Student: The target is the ECF-subfamily RNA polymerase sigma-24 subunit from Chitinophagaceae: MSSLHTFDDSHLLSLLENSNANAFDVLYNRYWDRVLSLAYRKTGDLMEAENIVQDVFVSLWKRRKSLKITSDFSNYLFISVKYRTLKFLAKKASARSISLDLASDLLDNSTQEYLEFEEIRERLEILVDKLPEMGRLVYKMKSEDKSYKEIAAELNISEKAVDAHLLRARRKLRVELGSFLGCFFL

The starting minibinder is: DESAIEFVQEPIDILKEVLEFFQKDLESGEGLSEKDKEKIKKLIEKTKEHIELLEAEKEKLEAKEAAKAQ

Modelled complex:
């Protein structure tokens, strides 16, 4: 099979069940920005949204042999983000009344808000493309789960410089996404 | 129809962790207003209800699987 990226989700999930790491990578790259956009919309915190992305896909890999996804895979991802966001808000609940309100809303709300997530994903892609070149490269490579050492080597910069570029990129994206959504954040 | 047992089980597990976080916050009382305590009590009730609904759905799926095996 010369090109896994053309396979539909159902076929990729079947390969994933058999521990095919390349099928996992295809699913990750296909959906990471959607999962990130959803988690960010719900948390208002880009760093926590990135943690949720990692947790969603780590859980998918760990459960790959027993997980029976009989519905749309994107629906599985949205539900995974919903409950992980709720866990984040519950951990943050002390002294933050707004976190309690958001947790209540998540328990009450439907998970079929997929079209709104596509709009956020498209906006995130535009914003990433507008980053200064080095910040854009570092952000994309980190989103592909490369280590600071690997990024530093590939871009011929120090690991401290990688961290500085990533911090600046994340800060800019948080501000720009916040302005786009026109909502208050936790 | 569209649900798998594992698909329902993961949310159940997460919600049980969420319930523990809320219960700990209420028990400690640390930095909580009475308004926030009331919100946490309502969240505990909602979380328990949500767990019950998902466990009922899981039981339906298990019964459906058992019927197919017959």
């Amino acid at each position: 099979m010369s090109s896994l990226h053309t396979f539909d989700d159902s076929h990729l999930l079947s390969l994933l069940e058999n521990s095919n790491a390349n099928a996992f990578d295809v699913l990750y790259n296909r959906y990471w920005d959607r999962v990130l956009s959803l988690a960010y919309r719900k948390t208002g915190d880009l760093m926590e949204a990135e943690n949720i992305v990692q947790d969603v896909f780590v859980s998918l890999w760990k459960r790959r042999k027993s997980l029976k996804i009989t519905s749309d895979f994107s629906n599985y991802l949205f539900i995974s983000v919903k409950y992980r966001t709720l866990k984040f808000l519950a951990k943050k609940a002390s002294a933050r009344s707004i976190s309690l309100d958001l947790a209540s809303d998540l328990l009450d709300n439907s998970t079929q808000e997929y079209l709104e997530f596509e709009e956020i994903r498209e906006r995130l892609e535009i914003l990433v493309d507008k980053l200064p070149e080095m910040g854009r490269l570092v952000y994309k490579m980190k989103s592909e789960d490369k280590s600071y050492k690997e990024i530093a080597a590939e871009l011929n910069i120090s690991e401290k410089a990688v961290d500085a570029h990533l911090l600046r990129a994340r800060r800019k994206l948080r501000v720009e996404l916040g302005s786009f959504l026109g909502c208050f954040f936790l | 129809d569209e649900s798998a047992i594992e698909f329902v089980q993961e949310p159940i597990d997460i919600l049980k962790e969420v319930l523990e976080f809320f219960q700990k916050d209420l028990e400690s009382g640390e930095g909580l207003s009475e308004k926030d305590k009331e919100k946490i009590k309502k969240l505990i009730e909602k979380t328990k209800e949500h767990i019950e609904l998902l466990e009922a759905e899981k039981e339906k799926l298990e019964a459906k699987e058992a019927a197919k095996a017959q």

Every structure here is computed, and every gain, loss or tie is an estimate rather than a measurement.

Would ordering E6Y/E10A/E17Y give me a better binder?

Tutor: The binder's E6 pairs with target R63, E10 with R63 and R84, and E17 with K87. No, a worse binder is predicted, with no reliable pose. Removing three acids that face positive charges probably hurts.

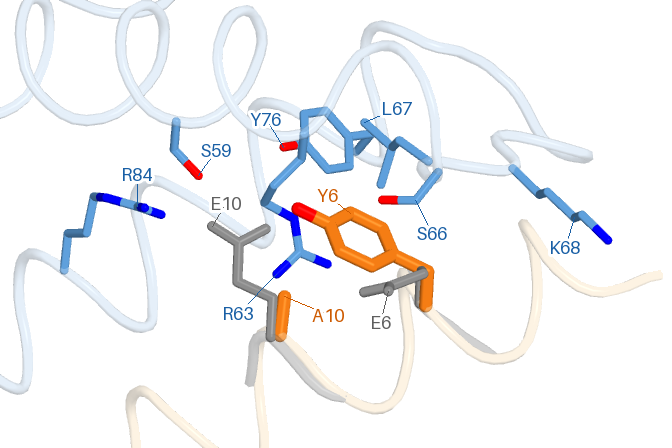
E10A and E6Y overlaid on the earlier pose near R63 and R84, with old side chains gray, new ones orange and target residues blue. These views use one predicted model apiece and draw its polar contacts as dashes; some don't hold up in repeat predictions, and the text doesn't count them.

Student: What does E6D/E17N/K39E do to affinity?

Tutor: E6, E17 and K39 form salt bridges with target R63, K87 and D101. It lowers predicted affinity, leaving the placement uncertain. Shortening one acid, neutralizing another and reversing a charge could each spoil a pairing.

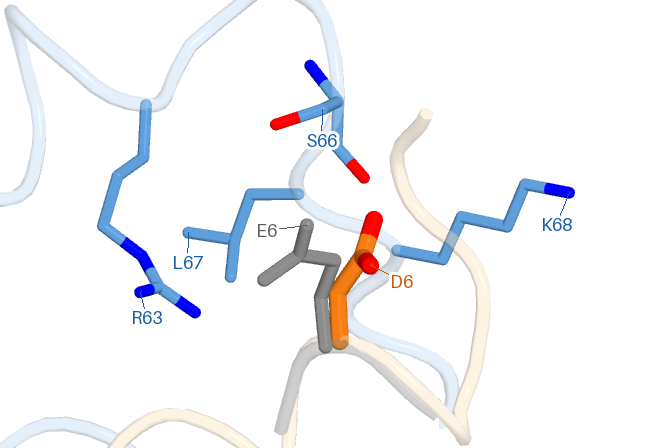
E6D overlaid on the earlier pose near target R63 and L67.

Student: True or false: E10Y/K39L/H50Y would cost some binding.

Tutor: E10 and K39 hold salt bridges, and H50 rests on target L107. True, binding is predicted to fall, and no dependable pose emerges. The lost charges are plausible causes.

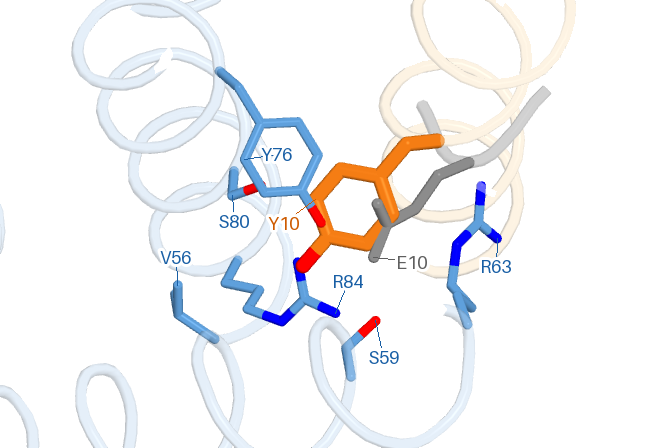
E10Y overlaid on the earlier pose near target R63 and R84.

Student: Tell me whether L15F/F21W/L54Y gains or loses affinity.

Tutor: L15 lies against target Y83, L54 just grazes it, and F21 covers K87, A90 and K91. It loses predicted affinity, without a clear pose. Three larger side chains may crowd the interface.

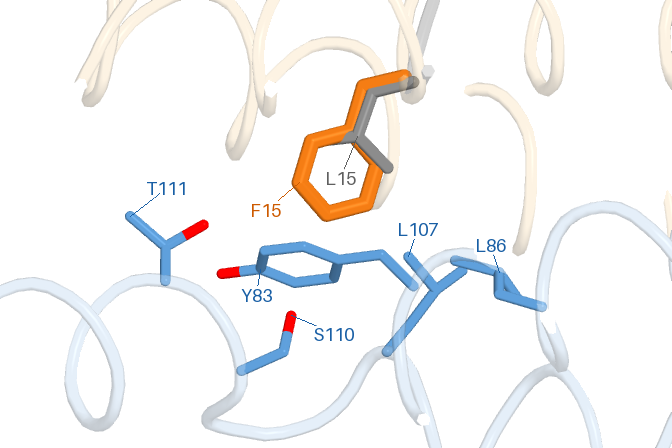
L15F near target Y83 and L107.

Student: Would I14L/F21R/F22I give me a better binder?

Tutor: I14 touches target Y83 and R84, F21 spans K87 to K91, and F22 meets A90. No, an equivalent one is predicted. The binder shifts, losing some L100 contacts while its F7 reaches target Y114 and F117, perhaps an even trade. The starting design stays.

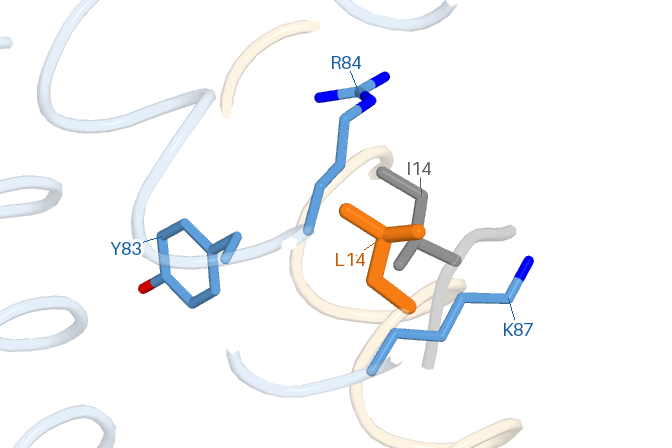
I14L near target Y83 and R84.

Student: What does E10F alone do?

Tutor: Besides its two salt bridges, E10 hydrogen-bonds to target S59 and Y76. Predicted affinity drops, with no trustworthy pose. A phenyl ring cannot supply those bonds, and every variant lacking E10 has fared worse, suggesting this site needs the acid.

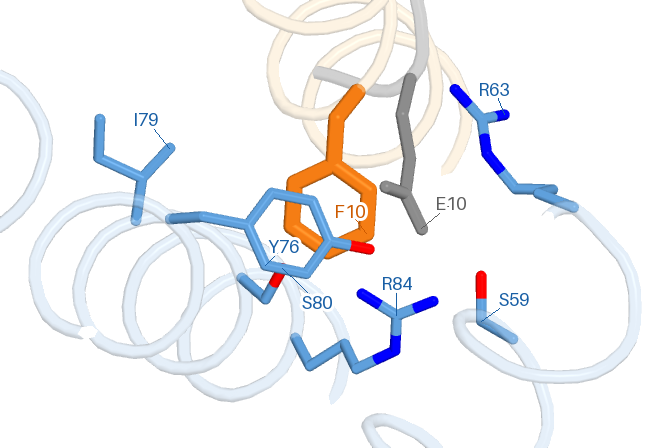
E10F overlaid on the earlier pose near target S59, R63, Y76 and R84.

Student: True or false: F7R would cost binding.

Tutor: F7 sits against target Y76. True, a loss is predicted, and the pose is unresolved. Arginine likely sacrifices ring packing while bringing positive charge to an already basic region.

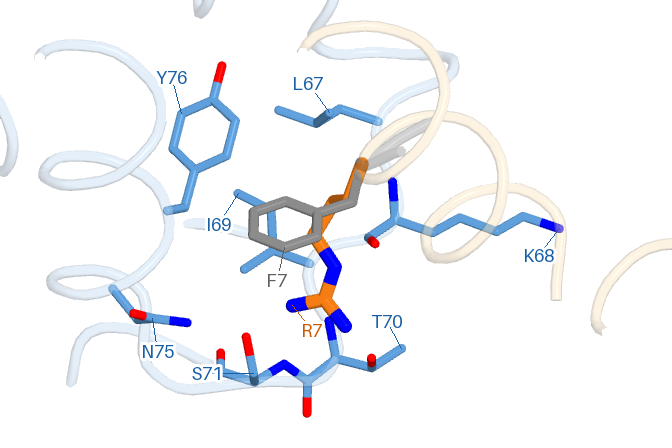
F7R overlaid on the earlier pose near target K68 and Y76.

Student: Does A4Y/D36Q/L43Y gain or lose affinity?

Tutor: A4 touches target K68, D36 hydrogen-bonds to S97, and L43 nestles among L100, A103 and S104. It loses affinity in the prediction, with no firm placement. Tyrosine may be too bulky at 43, though that replacement is not isolated.

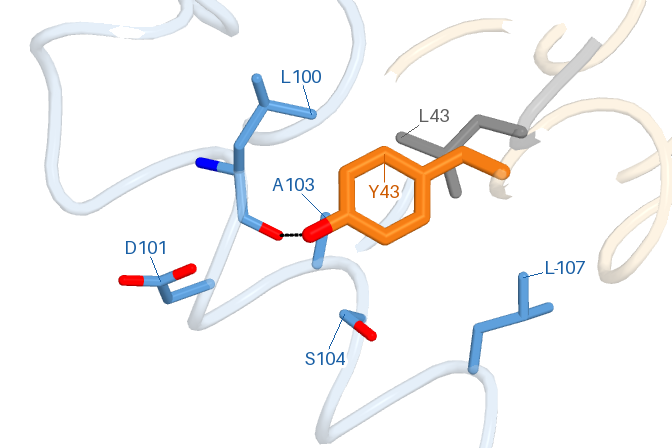
L43Y near target L100, A103 and S104.

Student: Would ordering L54F give me a better binder?

Tutor: L54 only brushes target Y83. Yes, a far better one is predicted. F54 now packs against Y83, its ring probably closing a gap that leucine left. The earlier variant with tyrosine here had other replacements, so it says little about rings at 54. L54F becomes the best design so far.

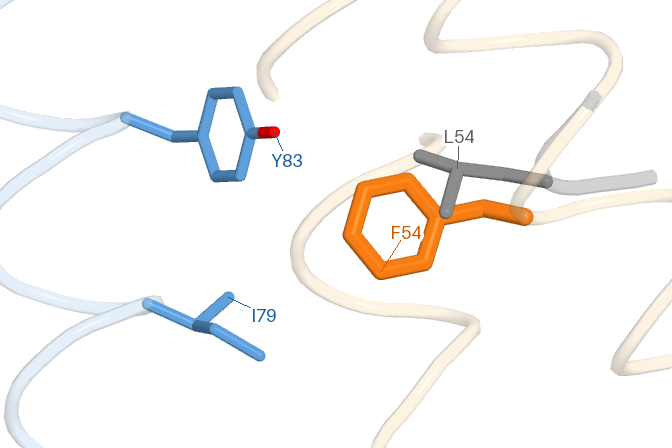
L54F near target I79 and Y83.

Student: What does adding I14N do to affinity?

Tutor: I14 now contacts target Y83, R84 and K87. Nothing meaningful; predicted affinity holds steady. N14 keeps Y83 and hydrogen-bonds to K87, which may offset lost packing. It is not carried forward here.

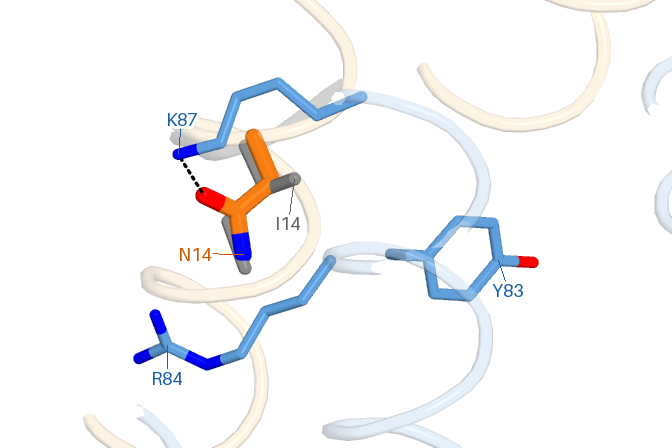
I14N near target Y83, R84 and K87.

Student: True or false: D25L would cost binding.

Tutor: D25 hydrogen-bonds to the backbone of target S94. True, the prediction is weaker binding. L25 lies against A93 and S94, which apparently does not repay the missing bond in this design.

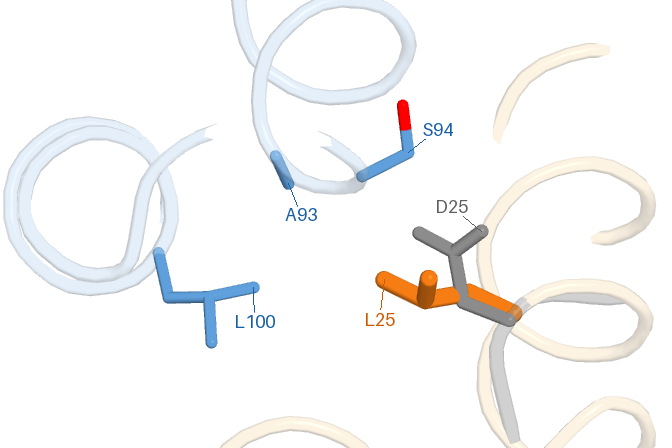
D25L near target A93 and S94, with the old binder overlaid on the new pose.

Student: Does H50K gain or lose affinity?

Tutor: H50 hydrogen-bonds to target Y83 and the L107 backbone. It loses predicted affinity. K50 keeps L107 and reaches L186, but gives up the Y83 bond and approaches target K82, where like charges probably repel.

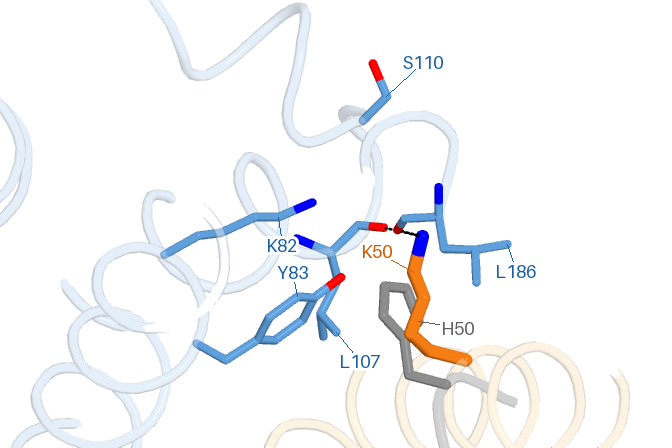
H50K near target K82, Y83, L107 and L186.

Student: Would I14N/V18A/L53E give me a better binder?

Tutor: I14 touches target Y83, R84 and K87, V18 touches L86 and K87, and L53 has no lasting contact. Yes, a better one is predicted. N14 bonds to K87, A18 retains L86, and E53 stays unengaged. The binder's E6 trades its R63 salt bridge for hydrogen bonds to target R63 and S66. Since I14N alone was neutral, the gain seems to need at least one of the others. All three carry forward.

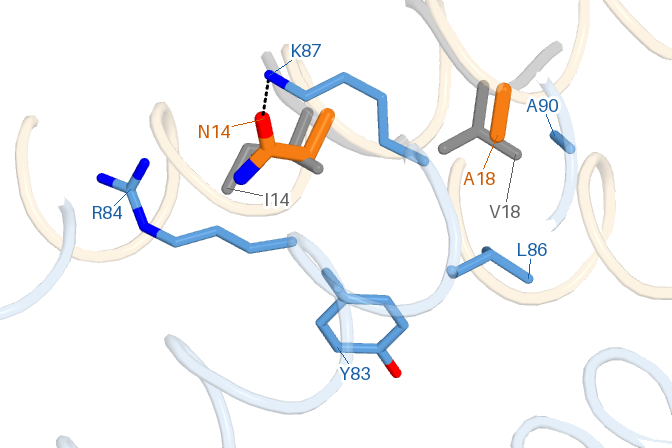
I14N and V18A near target Y83, L86 and K87.

Student: What does F7A/E17A/A18D do to affinity?

Tutor: F7 contacts target L67 and Y76, E17 pairs with K87, and A18 touches L86. It sharply lowers predicted affinity, leaving no credible pose. Losing a ring and a salt bridge while putting charge beside a leucine could all contribute.

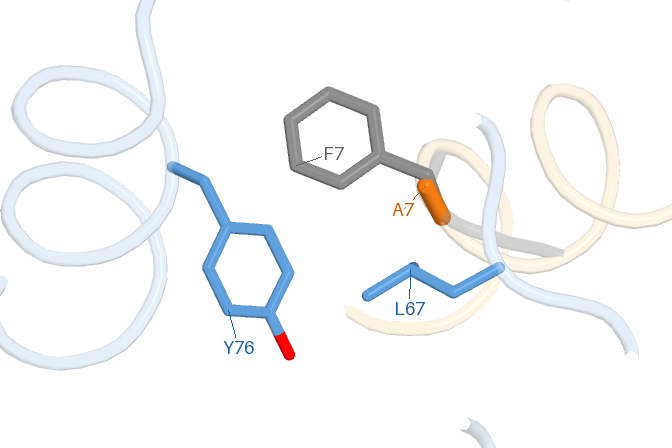
F7A overlaid on the earlier pose near target L67 and Y76.

Student: True or false: F21V would cost binding.

Tutor: F21 lies across target A90 and K91. True, predicted binding falls. V21 touches both, but hydrogen bonds from binder E10 to S59 and D25 to S94 disappear. Valine's branched side chain may suit the helix poorly.

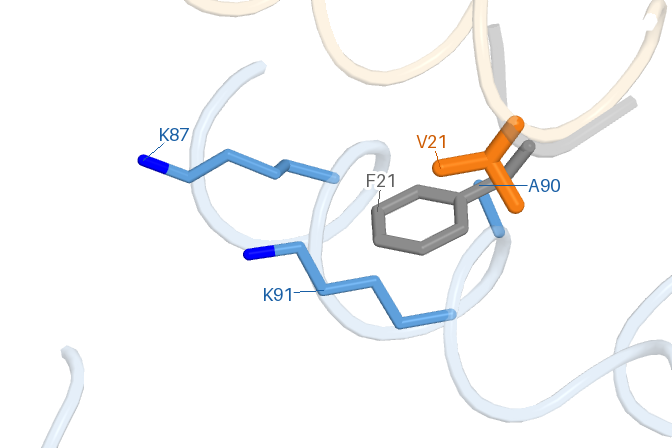
F21V near target A90 and K91.

Student: Does P11Q gain or lose affinity?

Tutor: P11 rests on target I79 and Y83. It gains predicted affinity and is kept. Q11 touches the same pair, and some hydrogen bonds to target R63 and S66 vanish, so contacts do not explain the gain. Removing proline may steady the first helix.

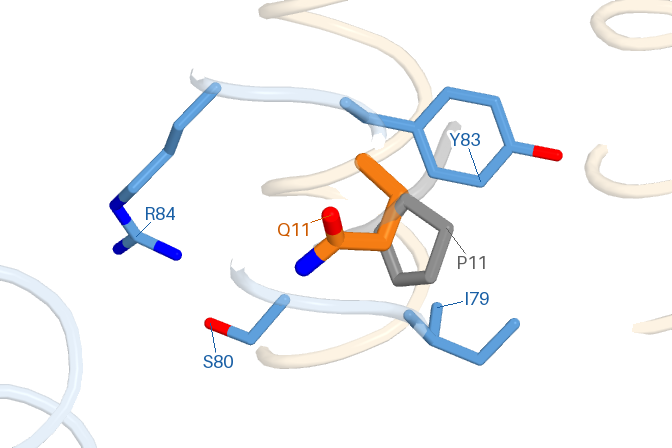
P11Q near target I79 and Y83.

Student: Would S3G/F21A/D25L give me a better binder?

Tutor: S3 bonds to the backbone of target R63, F21 covers A90 and K91, and D25 now merely touches S94. Yes, a better one is predicted, and all three are kept. G3 bonds backbone to backbone with S66, A21 retains both neighbors, L25 adds A93, and binder E17 gains a salt bridge to K91. D25L hurt earlier, but D25 had a hydrogen bond to lose then. No single replacement can be credited.

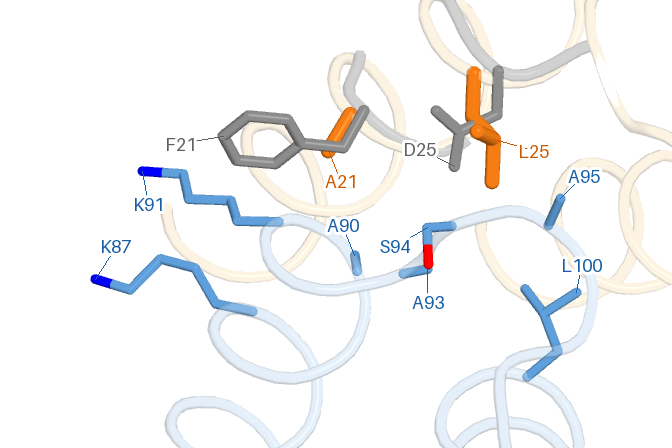
D25L and F21A near target A90, K91, A93 and S94.

Student: What does F7W do to affinity?

Tutor: F7 packs against target Y76 and I79. Nothing meaningful; predicted affinity is unchanged. W7 keeps both and adds a hydrogen bond to S80, suggesting that either ring serves. F7 stays.

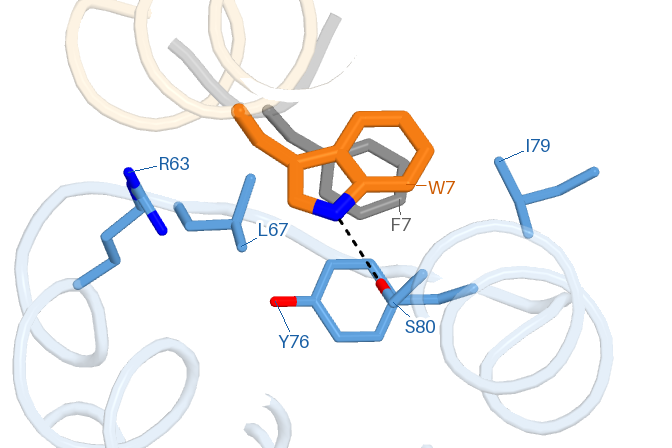
F7W near target Y76, I79 and S80.

Student: Which design is best overall?

Tutor: The one carrying S3G/P11Q/I14N/V18A/F21A/D25L/L53E/L54F, predicted to bind far better than the start: DEGAIEFVQEQIDNLKEALEAFQKLLESGEGLSEKDKEKIKKLIEKTKEHIEEFEAEKEKLEAKEAAKAQ

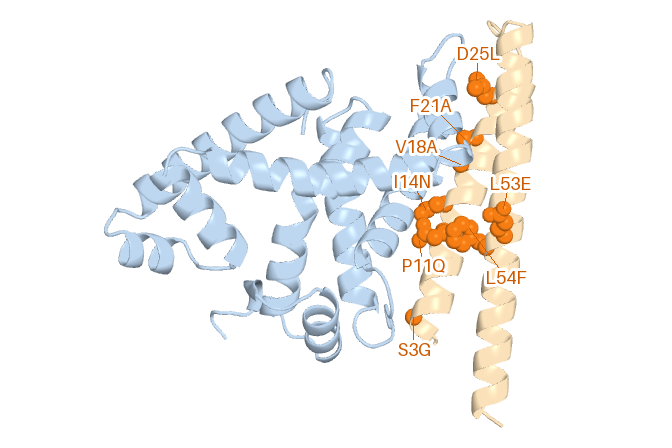
The final complex, with the target pale blue, the binder pale orange and replaced side chains as orange spheres.

Student: What does this target want from a binder?

Tutor: The predictions favor surrounding target Y83 with binder F54, the clearest single gain, along with Q11, N14, L15 and H50. They favor an aromatic ring at binder position 7 against Y76 and I79, and glutamate at 10 between R63 and R84.

The best design also keeps E17 facing target K87 and K91, K39 and K46 facing D101 and D108, and hydrophobic F22, I40 and L43 around L100, though none was tested alone. Alanine at 18 and 21 and leucine at 25 are favored only in combination with other replacements.

The predictions argue against removing E10, putting positive charge at 7 or 50, and using valine at 21, and they prefer glutamine to proline at 11.